The target is an ABM domain-containing protein.

Target sequence: MPGEVRVLVHQAAYDDEELAAVRAAYHRVSARMAKVPGMLGNELLRSPADPTALVVVSRWRDMAAFRAWEQGAGHKDDTAPLRPYRDSRLDVPFGIYEVDAEY

Starting minibinder sequence: MKLEIIVEKFGFKKIIEVSKENAKAKIYKNVEKVVEKNKKELKEETGLKGDFDIYIRYNKEKKEYSVAVKDEKTGKLLFTALVKILD

Every structure and every change in binding described here comes from computation, not from measurement.

Trial 1 makes two mutations in the starting binder, Ala25Arg and Glu72Leu, and predicted affinity falls sharply. Ala25, on the binder's first helix, lies just within reach of the target's Pro84 and Tyr85, while the binder's loop residue Glu72 grazes target Lys76. The variant cannot be placed reliably on the target, so its contacts are unknown. A long arginine may not fit where alanine does, though losing an acid near Lys76 could also matter.

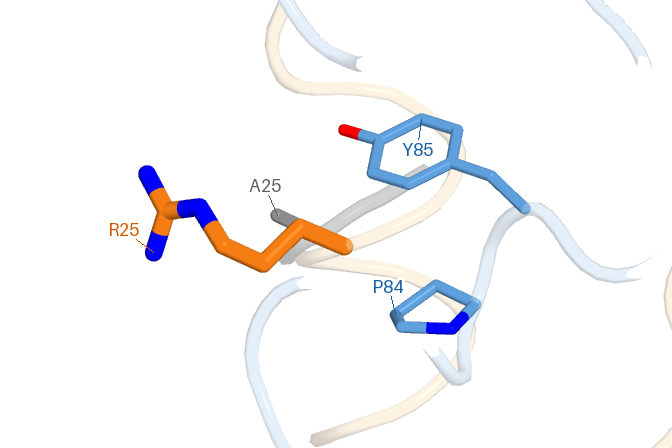
Ala25Arg beside target Pro84 and Tyr85, with the old side chain in gray, the new one in orange and target residues in blue. Dashes in these pictures mark polar contacts in a single prediction; the text follows the consensus of the predictions, so the two can differ.

Trial 2 pairs Tyr28Met with Ile56Phe and is predicted to weaken binding greatly. In the starting design, Tyr28 on the first helix rests against the target's Arg83 and Pro84, and Ile56 on the third strand brushes target Pro84 and Ser88. No dependable complex emerges for the variant. Flat aromatic rings often sit well against proline and arginine, so methionine may be a poor substitute, but the added bulk at position 56 is another suspect.

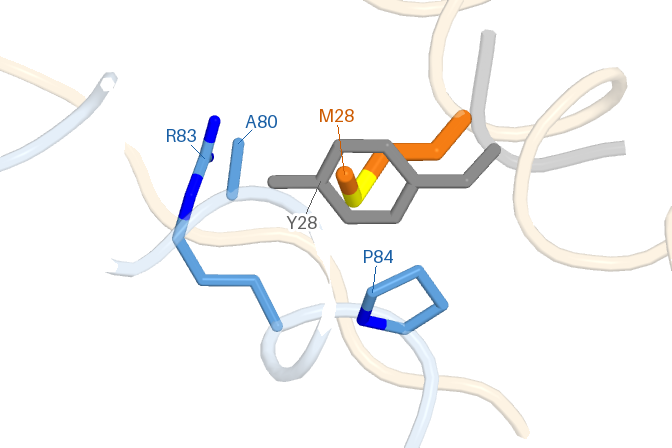
Tyr28Met with target Ala80, Arg83 and Pro84.

In trial 3, Lys24Phe, Tyr28Lys and Asp53Tyr together are expected to reduce affinity severely. The binder's Lys24 normally forms a salt bridge with target Glu18 and lies against target Tyr85. Its Asp53, on the third strand, pairs with the target's Arg83 and Arg86. The variant's position is uncertain, but the chemistry suggests an explanation: two complementary charges disappear, and a new positive one arrives beside Arg83.

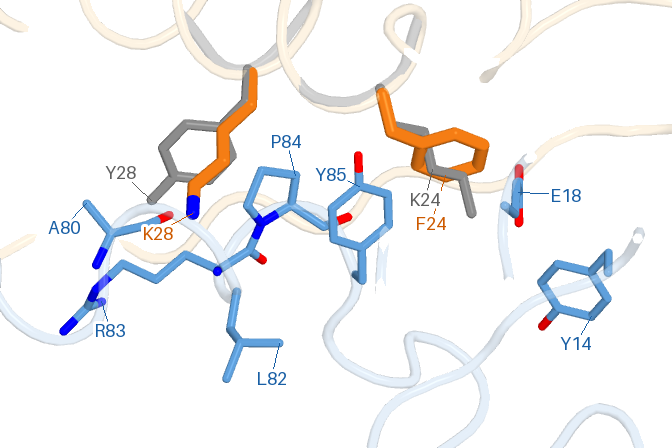
Lys24Phe and Tyr28Lys, overlaid on the earlier design's pose, with target Glu18, Arg83, Pro84 and Tyr85.

Trial 4 tries Glu21Lys and Arg57Phe, leaving predicted affinity about the same. At binder position 21, on the first helix, lysine only skims the target's Glu17, Ala21 and Tyr85, just as glutamate does. On the third strand, phenylalanine gives up the hydrogen bonds that Arg57 makes to target Ser88, including its backbone. Those bonds may be worth little, unless the two mutations offset each other. Neither is kept.

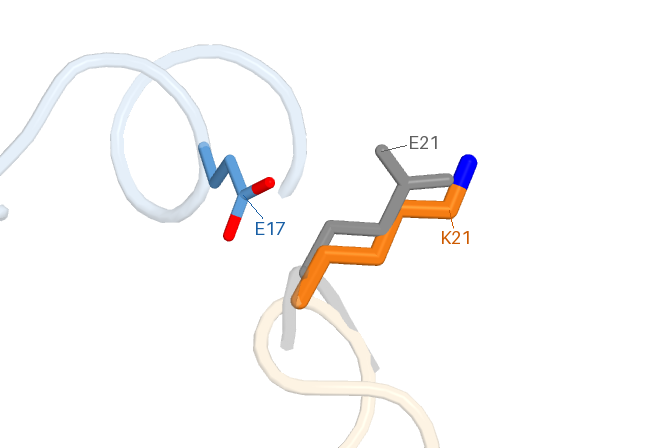
Glu21Lys near target Glu17.

Trial 5 combines Ala25Ile, Asp51Ala and Glu72Leu, which are predicted to impair binding heavily. The binder's loop residue Asp51 has a salt bridge to target Lys76 that alanine cannot make, and Glu72Leu removes another acid nearby. Position 25 again grows next to the target's Pro84 and Tyr85. With no trustworthy model of the complex, lost charge and crowding both remain plausible causes.

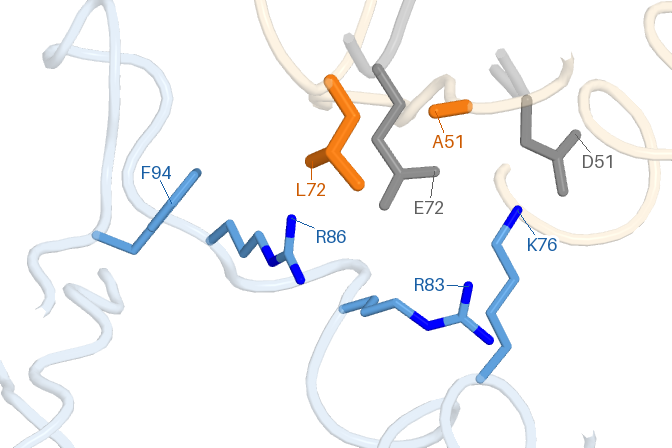
Glu72Leu and Asp51Ala with target Lys76, Arg83, Arg86 and Phe94.

Trial 6 introduces Arg57Glu and Gly75Met, and predicted affinity rises. Glu57 still hydrogen-bonds to target Ser88, though not to its backbone. Gly75, in a binder loop, has no lasting contact with the target, whereas methionine reaches the target's Val92 and Phe94. Covering that hydrophobic patch is a likely benefit, although the effects of the two mutations cannot be separated. Both go forward in the new running best.

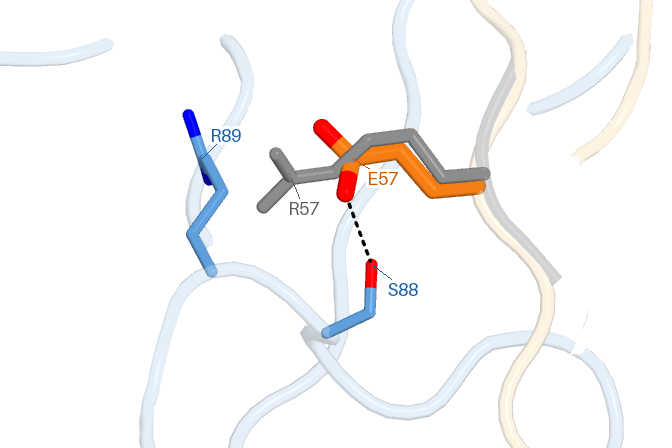
Arg57Glu beside target Ser88 and Arg89.

Trial 7 adds Ile56Val and Met75Arg to that design and is expected to reduce affinity. Valine at binder position 56 stays in marginal contact with target Pro84 and Ser88. Arg75 trades methionine's packing against the target's Val92 and Phe94 for a hydrogen bond to the backbone of target Asp91. This looks like a poor exchange, even though the binder's Glu21 now settles against target Ala21.

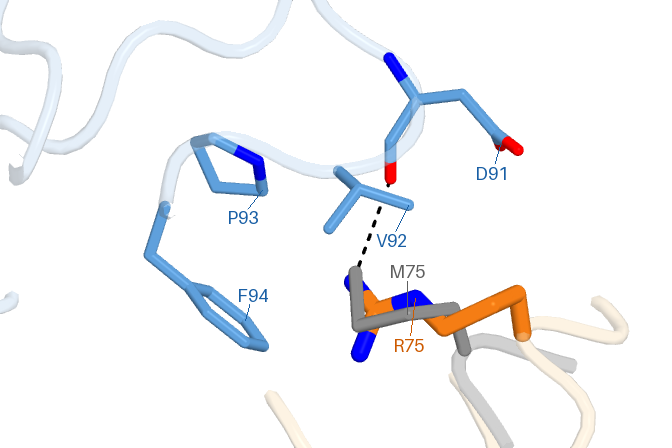
Met75Arg with target Asp91, Val92, Pro93 and Phe94.

With Asp51Tyr and Met75Val, trial 8 is predicted to diminish binding. Tyr51 still leans on target Lys76 but offers no salt bridge. Val75 leaves the target's Val92 and Phe94 and only grazes its Asp91, suggesting that a hydrophobic side chain here also needs length. Elsewhere, binder Tyr55 gains contact with target Ser88, while binder Asp53 loses its salt bridge to target Arg83.

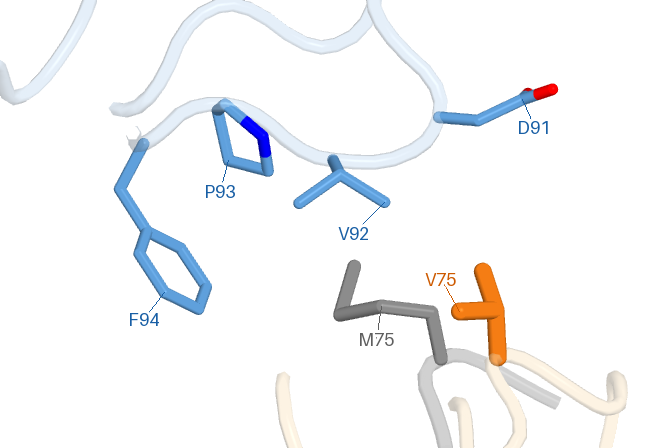
Met75Val alongside the target stretch from Asp91 to Phe94.

Trial 9 makes Lys24Tyr and Asp53Ser, and predicted affinity falls steeply. Both replacements can form hydrogen bonds, but neither carries the charge that links binder Lys24 to target Glu18, or binder Asp53 to target Arg83 and Arg86. As in trial 3, which also changes both positions, no reliable binding arrangement is found. Polarity alone seems insufficient at one or both sites.

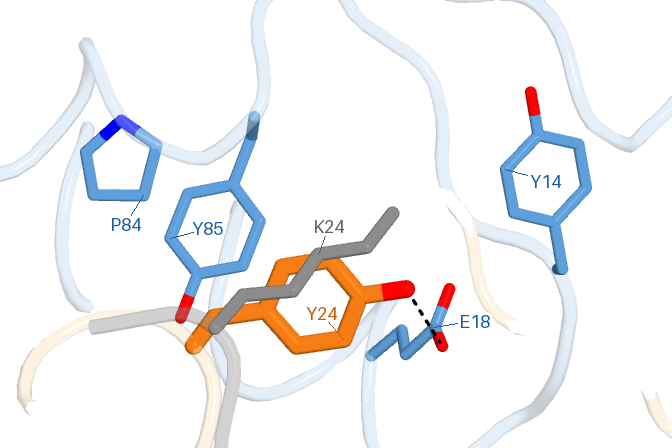
Lys24Tyr among target Tyr14, Glu18, Pro84 and Tyr85.

In trial 10, Asp53Tyr and Met75Trp are predicted to weaken binding. Tyr53 lies against the target's Arg86 and Phe94, Trp75 spreads over its Val92, Pro93 and Phe94, and binder Tyr55 picks up target Ser88. However, the salt bridges from position 53 to the target's Arg83 and Arg86 are gone. The extra packing apparently does not make up for them, or the tryptophan carries a cost of its own.

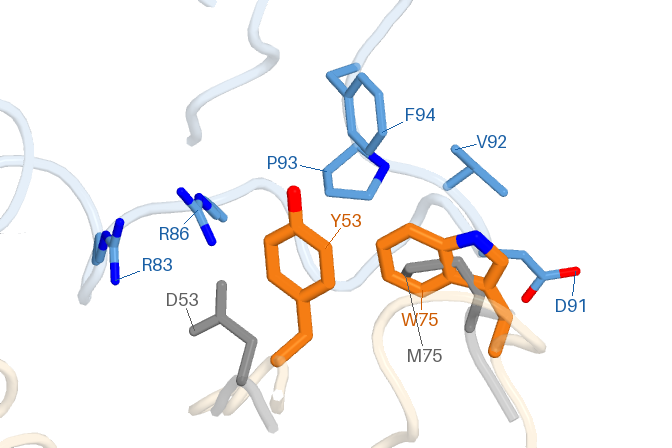
Met75Trp and Asp53Tyr with target Arg83, Arg86, Val92, Pro93 and Phe94.

Trial 11 changes the first helix with Glu21Arg, Glu32Asp and Lys43Ile, and is predicted to strengthen binding. Where Glu21 only skims the surface, Arg21 forms a salt bridge with target Glu17 and lies across the target's Ala20 and Ala21. Lysine makes no such bridge in trial 4, so arginine's reach and broad charged tip may matter. Asp32 gains a salt bridge to target Lys76 that Glu32 lacks.

Binder position 43 has no stable target contact before or after, and Met75 loosens its hold on target Val92. The new charge pairs probably explain the gain, and all three mutations enter the running best.

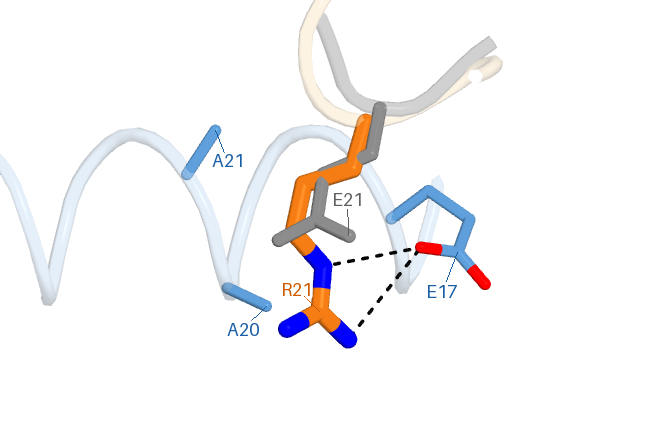
Glu21Arg with target Glu17, Ala20 and Ala21.

Trial 12 tests Lys24Arg with Met75Asn, and predicted affinity falls. Arg24 keeps lysine's contacts with target Glu18 and Tyr85, adding contact with target Tyr14 and a hydrogen bond to the backbone of target Ala12. Asn75 bonds to the backbone of target Asp91, replacing methionine's light touch along Asp91 to Phe94. Meanwhile, binder Arg21 loses its bridge to target Glu17 and its packing with target Ala21. That disturbance, or a polar residue beside the hydrophobic patch, may outweigh the additions.

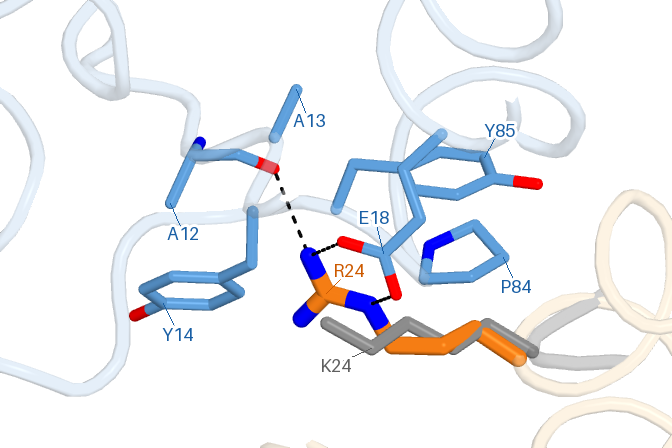
Lys24Arg with target Ala12, Tyr14, Glu18 and Tyr85.

Lys20Tyr and Glu44Lys, in trial 13, are expected to enhance affinity. On the first helix, Lys20 has a salt bridge to target Asp15 and rests against target Glu17. Tyrosine instead hydrogen-bonds to Asp15 and lays its ring along the target's Asp15, Glu17 and Glu18, while binder Lys24 loses some packing with Glu18 but keeps the salt bridge. Binder position 44 makes no lasting target contact either way, so the tyrosine is the likelier contributor, though it is not tested alone. Both mutations join the running best.

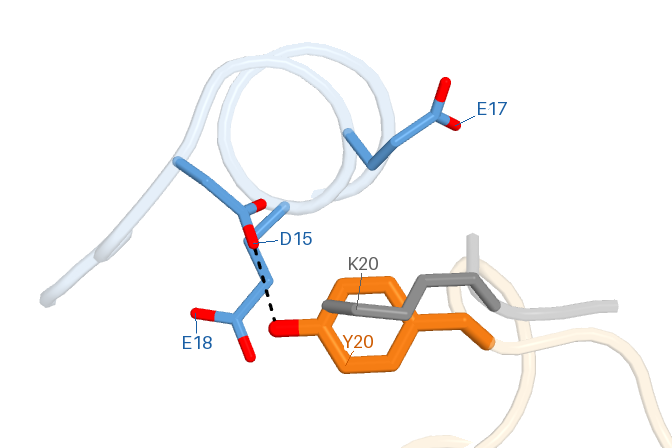
Lys20Tyr beside target Asp15, Glu17 and Glu18.

Trial 14 brings in Tyr28Leu and Asp53Met and is predicted to impair binding severely. Leu28 retains contact with the target's Arg83 and Pro84. Met53 nestles against its Arg86, Pro93 and Phe94, but cannot replace aspartate's salt bridges. The binder's Asp32 and Glu36 also lose their bridges to target Lys76, and its Met75 slips off Phe94, although Tyr55 gains target Ser88. The widespread loss of charge pairing is a plausible cause.

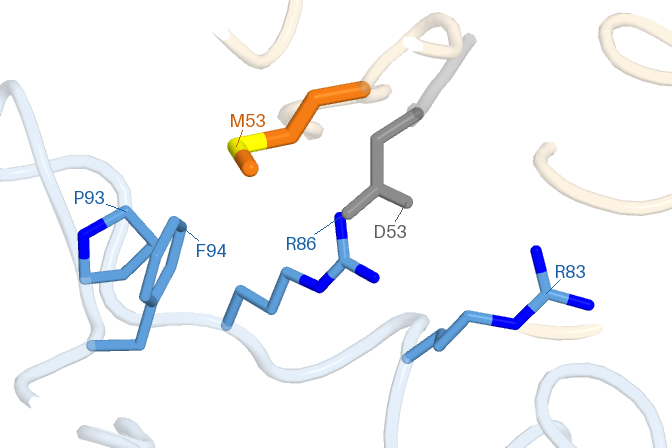
Asp53Met with target Arg83, Arg86, Pro93 and Phe94.

For trial 15, the mutations are Tyr55Trp and Leu77Asn, and predicted affinity falls a long way. Tyr55, on the third strand, sits against the target's Arg86 and Pro93. Tryptophan keeps Pro93 but exchanges Arg86 for target Ser88, and binder Met75 loses target Phe94. The larger ring may fit this spot poorly. Binder loop position 77 has no steady contact with the target in either form, but a polar replacement could unsettle the loop that carries Met75.

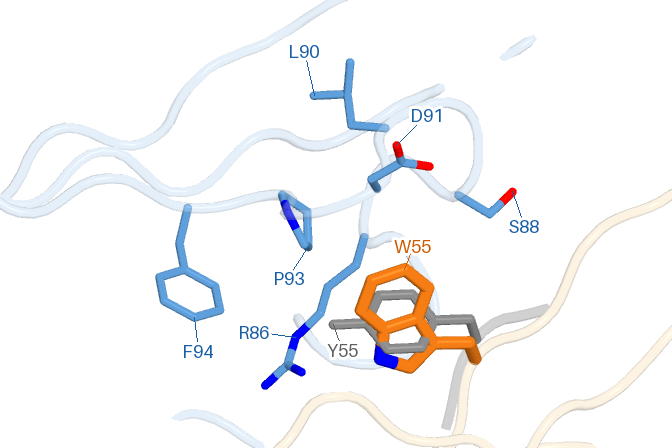
Tyr55Trp with target Arg86, Ser88, Pro93 and Phe94.

Trial 16, with Asp51Glu and Met75Trp, is predicted to diminish binding greatly. Glu51 preserves the negative charge yet loses the salt bridge to target Lys76, suggesting that side-chain length matters here. Trp75 extends methionine's contact with target Phe94 to the neighboring Val92 and Pro93. As in trial 10, that broader coverage comes alongside lost charge pairing, so tryptophan's own effect is unresolved.

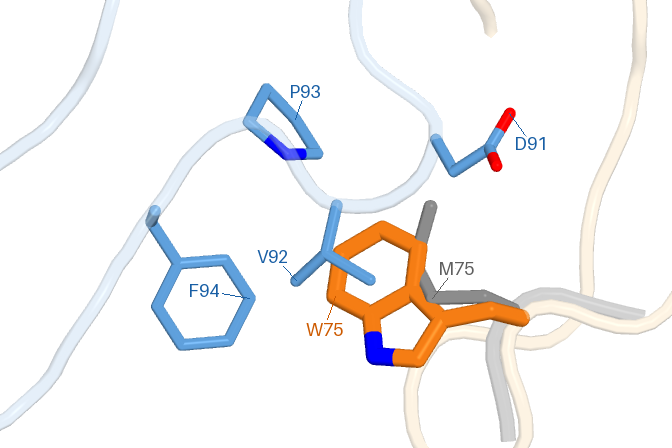
Met75Trp beside target Asp91, Val92, Pro93 and Phe94.

Trial 17 combines Lys24Phe, Ala25Glu and Glu57Arg, and is expected to reduce affinity sharply. Phenylalanine cannot keep Lys24's salt bridge to target Glu18, and glutamate brings bulk and charge to the small site beside target Pro84 and Tyr85. Glu57, by now only brushing target Ser88, returns to its starting identity. The first two mutations seem the likelier causes, but the modelled complex is too uncertain to show this.

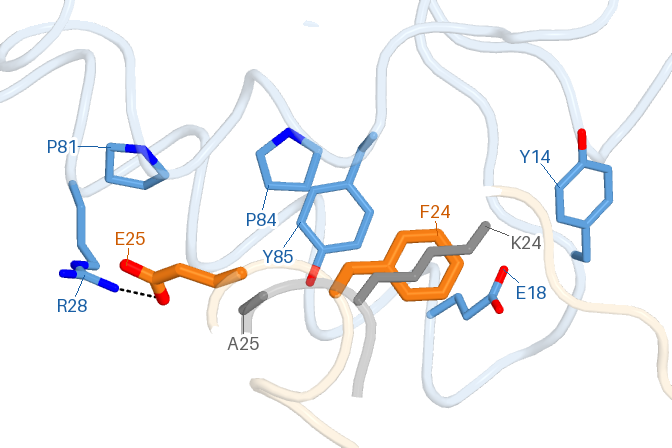
Lys24Phe and Ala25Glu with target Tyr14, Glu18, Pro84 and Tyr85.

The best design overall is the one from trial 13, carrying Lys20Tyr, Glu21Arg, Glu32Asp, Lys43Ile, Glu44Lys, Arg57Glu and Gly75Met. Its interface is modelled with confidence, and it is predicted to bind far more strongly than the starting design.

Final sequence: MKLEIIVEKFGFKKIIEVSYRNAKAKIYKNVDKVVEKNKKELIKETGLKGDFDIYIEYNKEKKEYSVAVKDEKTMKLLFTALVKILD

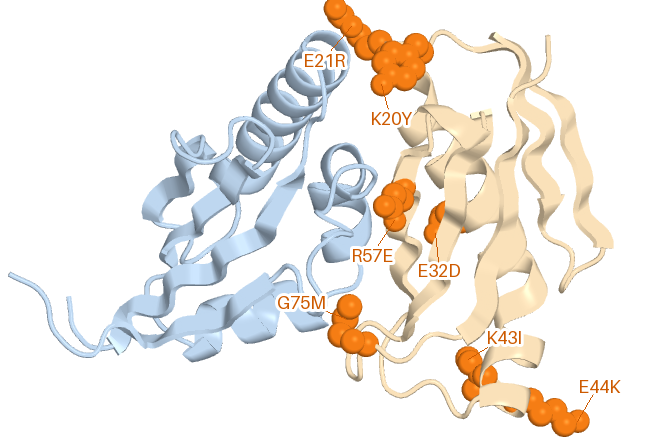
The whole final complex, with the target in pale blue, the binder in pale orange and side chains that differ from the start as orange spheres.

The predictions favor a binder that matches this target's charges patch by patch. Facing the target's acidic Asp15, Glu17 and Glu18, they favor a hydrogen-bonding tyrosine at binder position 20, arginine at 21 and lysine at 24. Facing its basic residues, they favor acids: Asp32, Glu36 and Asp51 around target Lys76, and Asp53 at target Arg83 and Arg86. Packing completes the interface, with binder Tyr28 on target Arg83 and Pro84, Tyr55 on target Arg86 and Pro93, and a long, flexible Met75 reaching target Phe94.

Every trial changes several residues, so the warnings are inferences. The predictions argue against removing the charge at binder positions 24, 51 or 53, enlarging Ala25, replacing the tyrosines at 28 and 55, or making position 75 short or polar. Even swaps that keep the charge deserve care at 24 and 51, and added hydrophobic contact appears to be a poor trade for the salt bridges at 51 and 53.